# Nanobody mutations against COMM domain-containing protein 3

The target was COMM domain-containing protein 3 from Dictyostelium discoideum.

Target sequence: MNLSEDVLKGIETLSDEKLINDSVFKHIIDTCFLVILKKKTESDLFDNKAVSSVDTIALKQTFSAFIVFILESMKINYDQSSISDLLEEHKLSSSRIDFISNYFKEYRVAIRKHLSVTNFHFPHIIDVNWRLDLFMKSNAVEKLNTPVYLINLTTEQEENVKGKVQFAATLDQLQDLVFKLRDAQKQIERSSIKS

Starting nanobody, numbered sequentially along the chain: EVQLVESGGGVVQPGRSLRLSCAASGFTFSNYFIHWVRQAPGKGLEWIGNISLAGSTDYNPSLKSLVTISRDDSTNTLYLQMNSLRAEDTAIYYCARNPLADDSGTLNPDAYWGKGTLVTVSS

Predicted starting complex, target first:
């Protein structure tokens, strides 16, 4: 799992029992899972007396970090032991790890169902390999010494089923693919950033 | 070891309210989601709802207006309040810890169930 430094720092903030007491901790975790399931909103994070003692910026950063952690854990299908090991590595106590683990156990199926309705069960790309070849793979007469990129996408579906997508592209075709993917990414960013 | 004991069932008239209890022992009750599930005569299991470790509730949409789940971690007790009872609410009511393994309705082999309490709604 590749989490940004900001996300990991936000998760580690959950280990600071002086800043995040148990009442605040429970509220943050509960709200994170319910926001993903669209049963609560971010404003519900602040609708609790216990959080009034916590710096608002720190609270939002920790909340956002833990949402990313949940989504990434579901994306790569982390099991309960992997989740526990990562949280222990980031200094969470065993009681807080157990609390989080019980939320994952409870909501894992519901979150997968919710994500599959919105995004369908597409294979996730987990690795990209490529090489440049200078020869033509056609049975046709033509196209000697044309540069062709052989691209191999390693994919993973739910339950760790691995797959492979292989195709050949010229430089022009690859540049067009990259342009289209960047345009799609900008559309997604516009939709996830507040309108 | 792990025990869940339902109580409060019985015969009740239509339109009345009833509160069921589930006494938990043998585990740290405050660290678990606990569910209410019912089974009407000759029918399959119907999920009623759950309550989180933080006290948040989630309900079967078809029952949401009729039921309220609460918990008291100081007494290790789960409650189900049912209002405006009807004949179709006649069922065995169970409390359970982690009753389903996945979205397919497969029972979790590690689940703990109470023995159930019978509610009969009859005039």
């Amino acid at each position: 799992m590749n989490l940004s430094e900001d996300v990991l720092k936000g998760i580690e903030t959950l280990s600071d029992e002086k800043l995040i007491n148990d009442s605040v901790f429970k509220h943050i975790i509960d709200t994170c899972f319910l926001v993903i399931l669209k049963k609560k909103t971010e404003s519900d994070l602040f609708d609790n007396k216990a959080v009034s003692s916590v710096d608002t910026i720190a609270l939002k950063q920790t909340f956002s970090a833990f949402i990313v952690f949940i989504l990434e854990s579901m994306k790569i299908n982390y099991d309960q032991s992997s989740i526990s090991d990562l949280l222990e590595e980031h200094k969470l106590s065993s009681s807080r790890i157990d609390f989080i683990s019980n939320y994952f156990k409870e909501y894992r199926v519901a979150i997968r169902k919710h994500l599959s309705v919105t995004n369908f069960h597409f294979p996730h790309i987990i690795d990209v390999n490529w090489r440049l070849d200078l020869f033509m793979k056609s049975n046709a007469v033509e196209k000697l010494n044309t540069p062709v990129y052989l691209i191999n996408l390693t994919t993973e579906q739910e339950e760790n089923v691995k797959g492979k997508v292989q195709f050949a592209a010229t430089l022009d075709q690859l540049q067009d693919l990259v342009f289209k993917l960047r345009d799609a990414q900008k559309q997604i960013e516009r939709s996830s950033i507040k309108s | 070891e792990v025990q869940l004991v339902e109580s409060g069932g019985g015969v009740v008239q239509p339109g009345r309210s009833l509160r069921l209890s589930c006494a938990a022992s043998g585990f740290t009750f405050s660290n678990y989601f606990i569910h209410w599930v019912r089974q009407a005569p000759g029918k399959g299991l119907e999920w009623i709802g759950n309550i989180s470790l933080a006290g948040s509730t989630d309900y079967n949409p078809s029952l949401k207006s009729l039921v309220t789940i609460s918990r008291d971690d100081s007494t290790n007790t789960l409650y189900l309040q049912m209002n405006s009872l009807r004949a179709e609410d006649t069922a065995i009511y169970y409390c359970a810890r982690n009753p389903l393994a996945d979205d397919s309705g497969t029972l979790n082999p590690d689940a703990y169930w109470g023995k159930g309490t019978l509610v009969t709604v009859s005039s």

Nothing was measured in the laboratory: every structure and every effect on binding was a model's prediction.

1. The starting nanobody, which had no reliably modelled position on the target, served as the first template. It received p.Asp58Gln in CDR2 and p.Asp103Gln in CDR3. When assessed, the binder was predicted to perform much like the template, and neither mutation was kept. Gln58 packed against and hydrogen-bonded to target Lys39, while Gln103 lay against target Val109, Ala110 and Lys113. These contacts did not explain the lack of improvement.

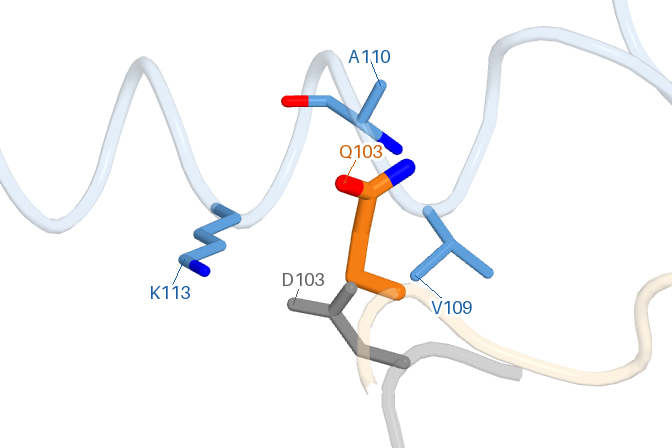
The p.Asp103Gln site with target Val109, Ala110 and Lys113, showing the old side chain in gray, the new one in orange and target residues in blue. In every panel, a dashed line is a polar contact in that particular model; the text follows the consensus of the predictions, so the two can differ.

2. Mutations p.Pro99Ala and p.Ala101Thr changed CDR3 residues whose contacts were likewise unknown. As a variant of the template, this design was a stronger predicted binder, and it became the template. It adopted a defined position, with Thr101 grazing target Glu106, Val109 and Ala110 and Ala99 making no lasting contact. Removing proline may have freed the loop's backbone, but neither mutation was tested alone.

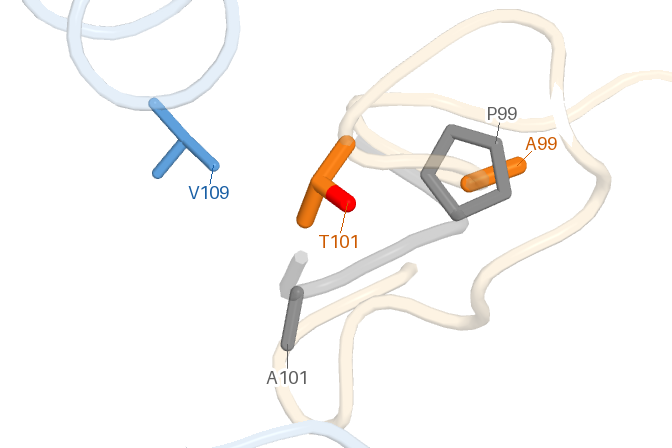
Mutations p.Pro99Ala and p.Ala101Thr with target Val109, the old binder superimposed on the new pose.

3. This design combined p.Ala54Phe in CDR2 with p.Ala99Leu and p.Ala111Asp in CDR3. Ala54 had rested against target Lys26 and Asp30, its backbone hydrogen-bonded to target Tyr103; the other two alanines had no stable partners. Evaluated against the target, the variant showed a large loss in predicted affinity and was dropped. It could no longer be placed reliably. Bulk at the snug position 54 was a plausible cause, although either CDR3 mutation could have contributed.

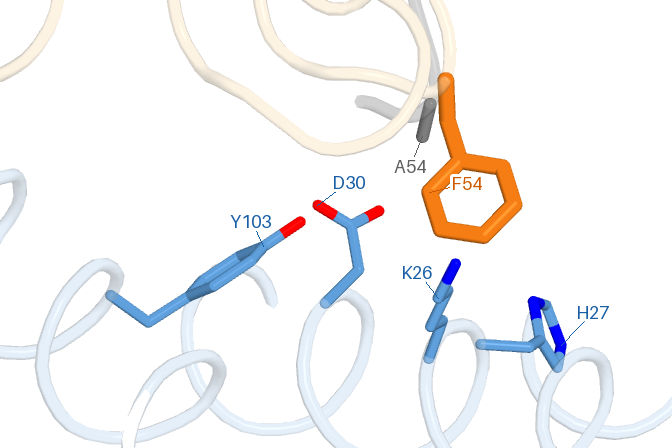
Mutation p.Ala54Phe with target Lys26, His27, Asp30 and Tyr103, the old binder superimposed on the new pose.

4. Mutation p.Ala54Leu replaced the same alanine beside target Lys26, Asp30 and Tyr103, while p.Pro109Trp replaced a CDR3 proline without lasting contacts. In this variant, the binder's modelled hold was far weaker, and the template stood. No dependable binding position emerged. Leucine may have crowded the target's helices, or tryptophan may have reshaped CDR3.

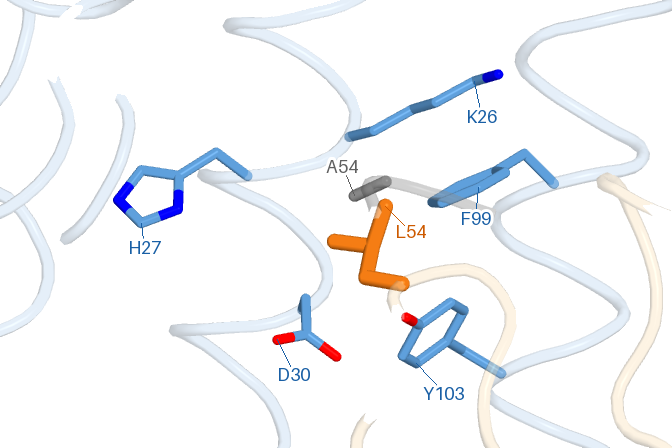
Mutation p.Ala54Leu with target Lys26, His27, Asp30, Phe99 and Tyr103.

5. Here p.Ala54Met, at the same CDR2 contact, accompanied p.Asp102Glu in CDR3, where Asp102 had formed a salt bridge with target Lys113. On assessment, the binder was predicted to underperform the template and was set aside. Met54 packed against target Lys26, Asp30 and Phe99, while Glu102 only brushed target Val109. The binder shifted: Ser52 lost its hydrogen bonds to target Asp30 and Tyr103, and Leu53 left that tyrosine. The longer side chains probably displaced more than was recovered through new contacts, such as a salt bridge from Asp103 to target Arg112.

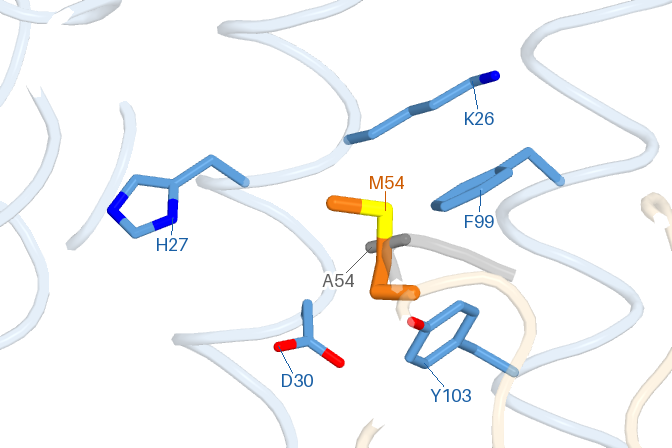
Mutation p.Ala54Met with target Lys26, His27, Asp30, Phe99 and Tyr103.

6. Mutation p.Tyr112Ser removed an aromatic ring at the end of CDR3 that had no persistent target contact. As a variant of the template, it was predicted to be about equally effective and was not retained. Ser112 also found no partner, although the binder moved, gaining a salt bridge from Asp103 to target Lys39 and a hydrogen bond from Ser104 to target Lys113. The ring appeared to matter little for recognition.

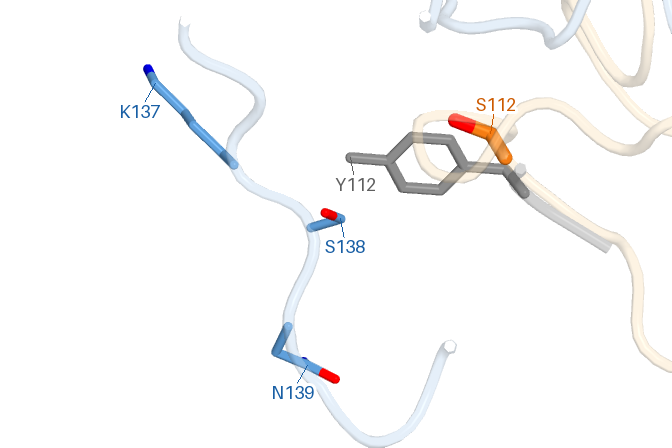
Mutation p.Tyr112Ser with target Lys137, Ser138 and Asn139.

7. Mutations p.Thr106Val and p.Pro109Tyr altered CDR3 residues that had not steadily engaged the target. Evaluation showed essentially no change in predicted affinity, so the template stayed. Val106 remained unengaged, and Tyr109 skimmed target Lys105. As the binder shifted, Asp102 gained salt bridges to target Arg108 and Arg112, but Ala54 left target Lys26 and Ser56 lost its hydrogen bond to target Lys40. Gains in CDR3 may have been offset by losses in CDR2.

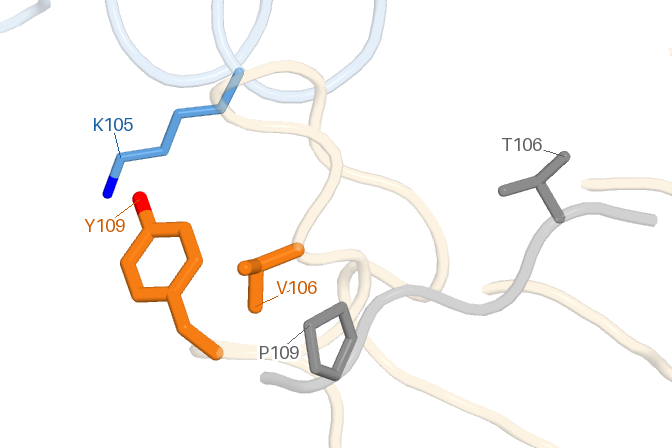
Mutations p.Thr106Val and p.Pro109Tyr with target Lys105, the old binder superimposed on the new pose.

8. Mutations p.Thr106Gly, p.Asn108Ser and p.Ala111Asp all fell at CDR3 positions lacking stable target contacts. In this variant, the binder's predicted hold was stronger, and it became the template. The new residues made no lasting contacts either, and a shift cost Ser52 its hydrogen bond to target Tyr103. The contacts therefore did not explain the gain. An effect on loop shape was possible, but no single mutation could be credited.

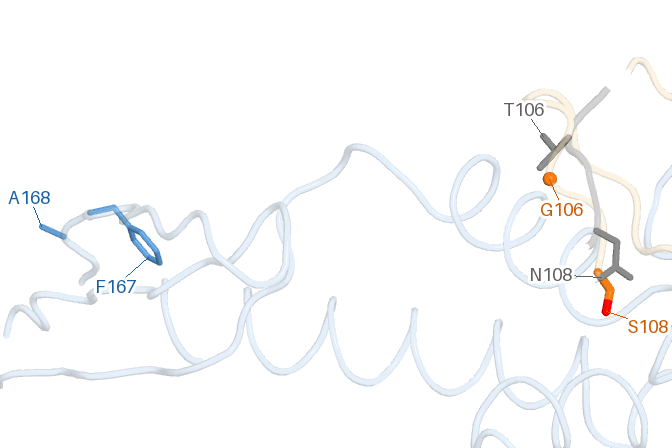
Mutations p.Thr106Gly and p.Asn108Ser with target Phe167 and Ala168.

9. Mutation p.Ser52Thr added a methyl group to the CDR2 residue that hydrogen-bonded to target Asp30. When assessed, the binder was predicted to outperform the template and replaced it. Thr52 kept that bond, and the binder resettled with Leu100 against target Lys105. Threonine's branched side chain may have held the hydroxyl more firmly toward the carboxylate. Here the gain belonged to one mutation.

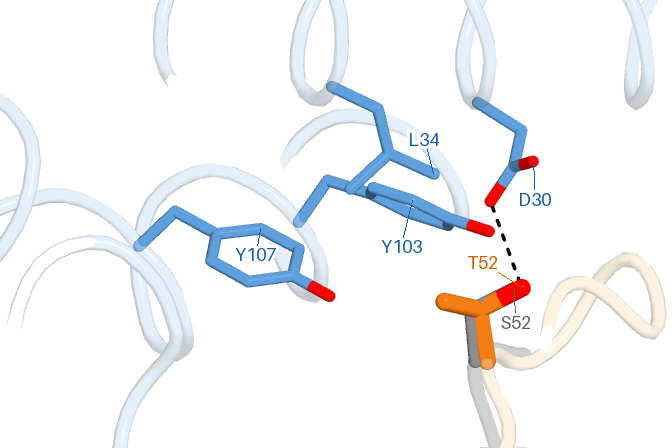
Mutation p.Ser52Thr with target Asp30, Leu34, Tyr103 and Tyr107, the old binder superimposed on the new pose.

10. In CDR3, p.Asn98Gly came with p.Gly106Thr, which restored the starting threonine; neither outgoing residue had a steady target partner. As a variant of the template, this was a stronger predicted binder, and both mutations were carried forward. Gly98 lightly touched target Glu106, and Thr106 stayed unengaged. Nearby, Ala99 now packed against target Glu106, while Leu100 traded target Lys105 for Tyr107 and formed a backbone-to-backbone hydrogen bond with target Glu106. Glycine may have let the loop settle along the helix, although its effect was not isolated.

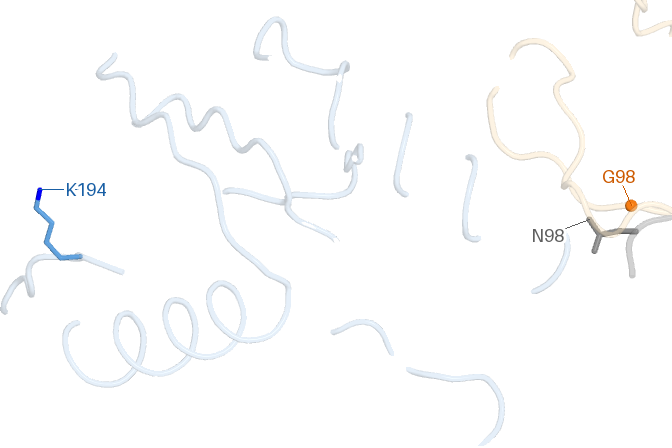
Mutation p.Asn98Gly with target Lys194.

11. Mutation p.Thr101Ile made the CDR3 residue lying against target Val109 larger and nonpolar. Evaluated against the target, the variant showed a loss in predicted affinity and was discarded. Ile101 scarcely reached that valine, and Ala99 and Leu100 lost their contacts with target Glu106 and Tyr107. New interactions, including a hydrogen bond from Asn50 to target Glu106, did not compensate. Threonine's size or hydroxyl probably helped seat the loop, even beside a hydrophobic partner.

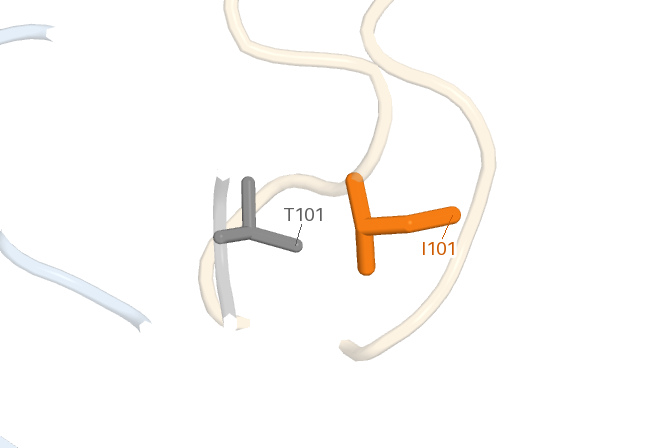
Mutation p.Thr101Ile, the old binder superimposed on the new pose, with no target residue near enough to draw.

12. This design paired p.Phe33Lys in CDR1 with p.Ala54Leu. Phe33 had packed against target Tyr103, Glu106 and Tyr107, and Ala54 still met target Lys26, Asp30 and Tyr103. In this variant, the binder's computed hold was far weaker, and the template remained. The complex had no trustworthy arrangement. Lysine was probably a poor substitute for a ring among tyrosines, despite the nearby glutamate, but Leu54 had already featured in a large loss and could also have been responsible.

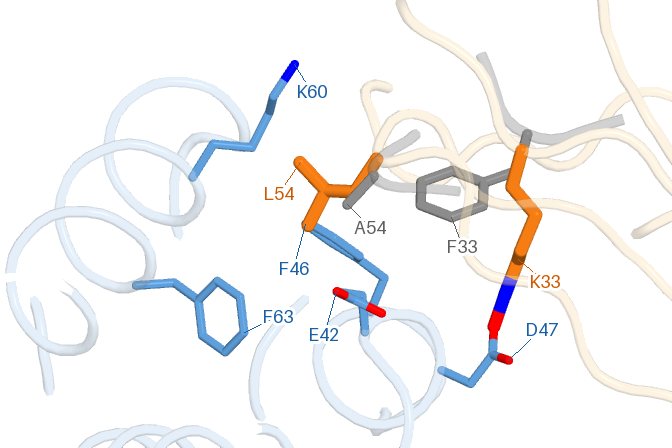
Mutations p.Phe33Lys and p.Ala54Leu with target Glu42, Phe46, Asp47, Lys60 and Phe63, the old binder superimposed on the new pose.

13. Mutation p.Ala99Val enlarged the CDR3 residue resting on target Glu106. On assessment, the binder was expected to perform like the template, which was kept. Val99 reached target Lys105 as well as Glu106, and the Leu53 backbone gained a hydrogen bond to target Tyr103, but Leu100 lost its backbone bond to target Glu106. The exchanges appeared to cancel out.

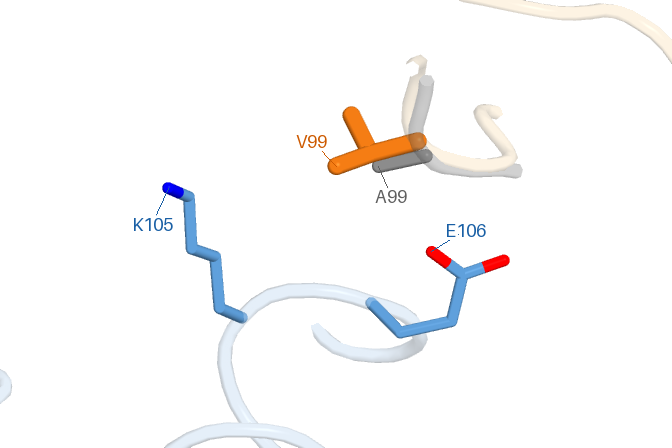
Mutation p.Ala99Val with target Lys105 and Glu106.

14. Mutations p.Asp58Tyr and p.Asp102Leu removed negative charges from CDR2 and CDR3. Asp58 had formed a salt bridge with target Lys39, and Asp102 had lain against target Lys113. As a variant of the template, this was a much weaker predicted binder and was not adopted. Tyr58 packed against target Leu34 and Lys39 without the salt bridge, Leu102 found no stable partner, and Ala99 and Leu100 lost contacts with target Glu106. Losing both acids beside lysines was a likely cause, though their shares could not be separated.

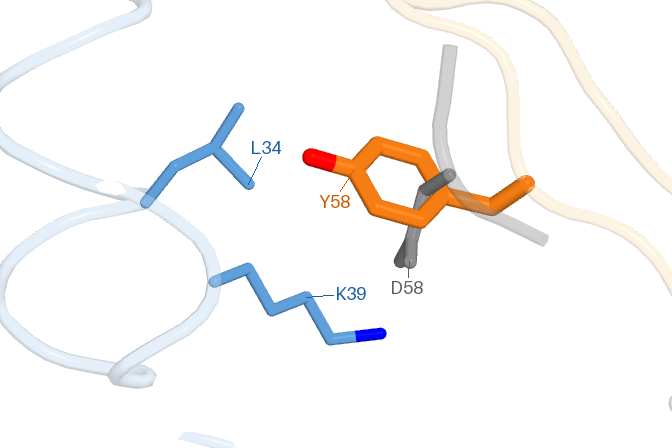
Mutation p.Asp58Tyr with target Leu34 and Lys39.

15. This design combined p.Ala54Phe, p.Ala99Pro and p.Thr101Ala. On the target, Ala54 had contacted Lys26, Asp30 and Tyr103, Ala99 had touched Glu106, and Thr101 had met Val109. Evaluation showed a loss in predicted affinity, and the template stood. Phe54 kept the alanine's contacts and added target His27, so a ring could be accommodated. Pro99 stayed on target Glu106, but Ala101 only grazed target Val109, Leu100 lost target Glu106 and Tyr107, and Asp102 left target Lys113. Loosening of CDR3 was the likely cost, with no one mutation isolated.

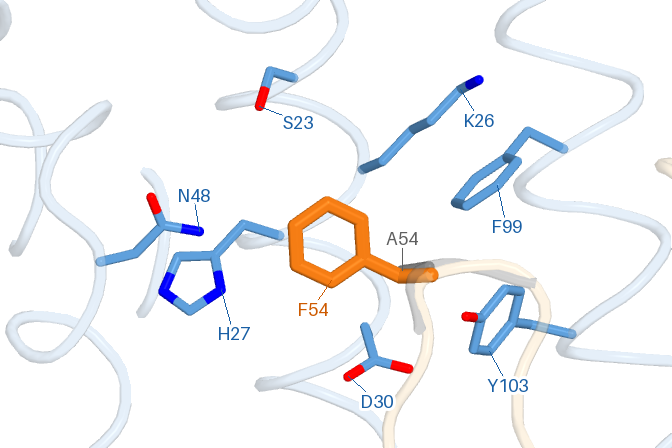
Mutation p.Ala54Phe with target residues including Lys26, His27, Asp30, Phe99 and Tyr103.

Design 10 was the best overall, with a confidently modelled interface and far better predicted binding than the starting nanobody. It carried p.Ser52Thr, p.Asn98Gly, p.Pro99Ala, p.Ala101Thr, p.Asn108Ser and p.Ala111Asp.

Final sequence: EVQLVESGGGVVQPGRSLRLSCAASGFTFSNYFIHWVRQAPGKGLEWIGNITLAGSTDYNPSLKSLVTISRDDSTNTLYLQMNSLRAEDTAIYYCARGALTDDSGTLSPDDYWGKGTLVTVSS

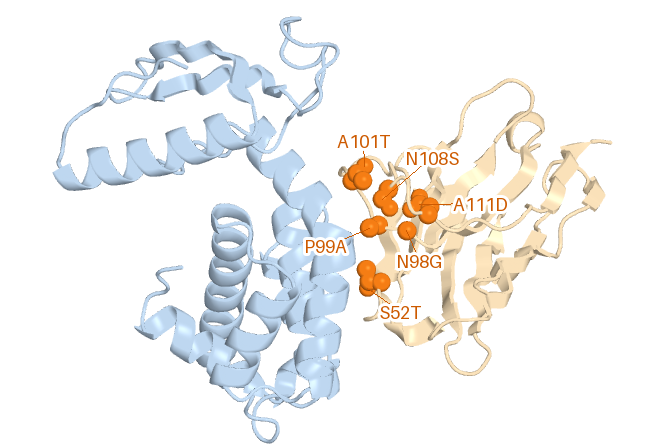
The whole final complex, with the target in pale blue, the binder in pale orange and side chains that differ from the start as orange spheres.

The predictions favored a binder that fitted closely against the target's helices and offered acidic side chains to the flanking lysines. In CDR2, this meant threonine at 52 to hydrogen-bond with target Asp30 and Tyr103, hydrophobic Leu53 against target Phe99 and Tyr103, and a small residue at 54. The Ser56 hydroxyl bonded to target Asp30 and Lys40, and Asp58 paired with target Lys39. In CDR1, aromatic Phe33 met target Tyr103 and Tyr107, while His35 hydrogen-bonded to target Glu106. Binder positions 35, 53 and 56 were never varied, so their roles rested on modelled contacts alone.

In CDR3, the predictions favored glycine at 98, alanine or valine at 99, the unvaried Leu100 against target Tyr107, threonine at 101 against target Val109, and aspartate at 102 beside target Lys113. They disfavored isoleucine at 101. They also disfavored designs that enlarged Ala54, put lysine at 33, or replaced both Asp58 and Asp102 with bulky uncharged residues, although those warnings all came from combined mutations.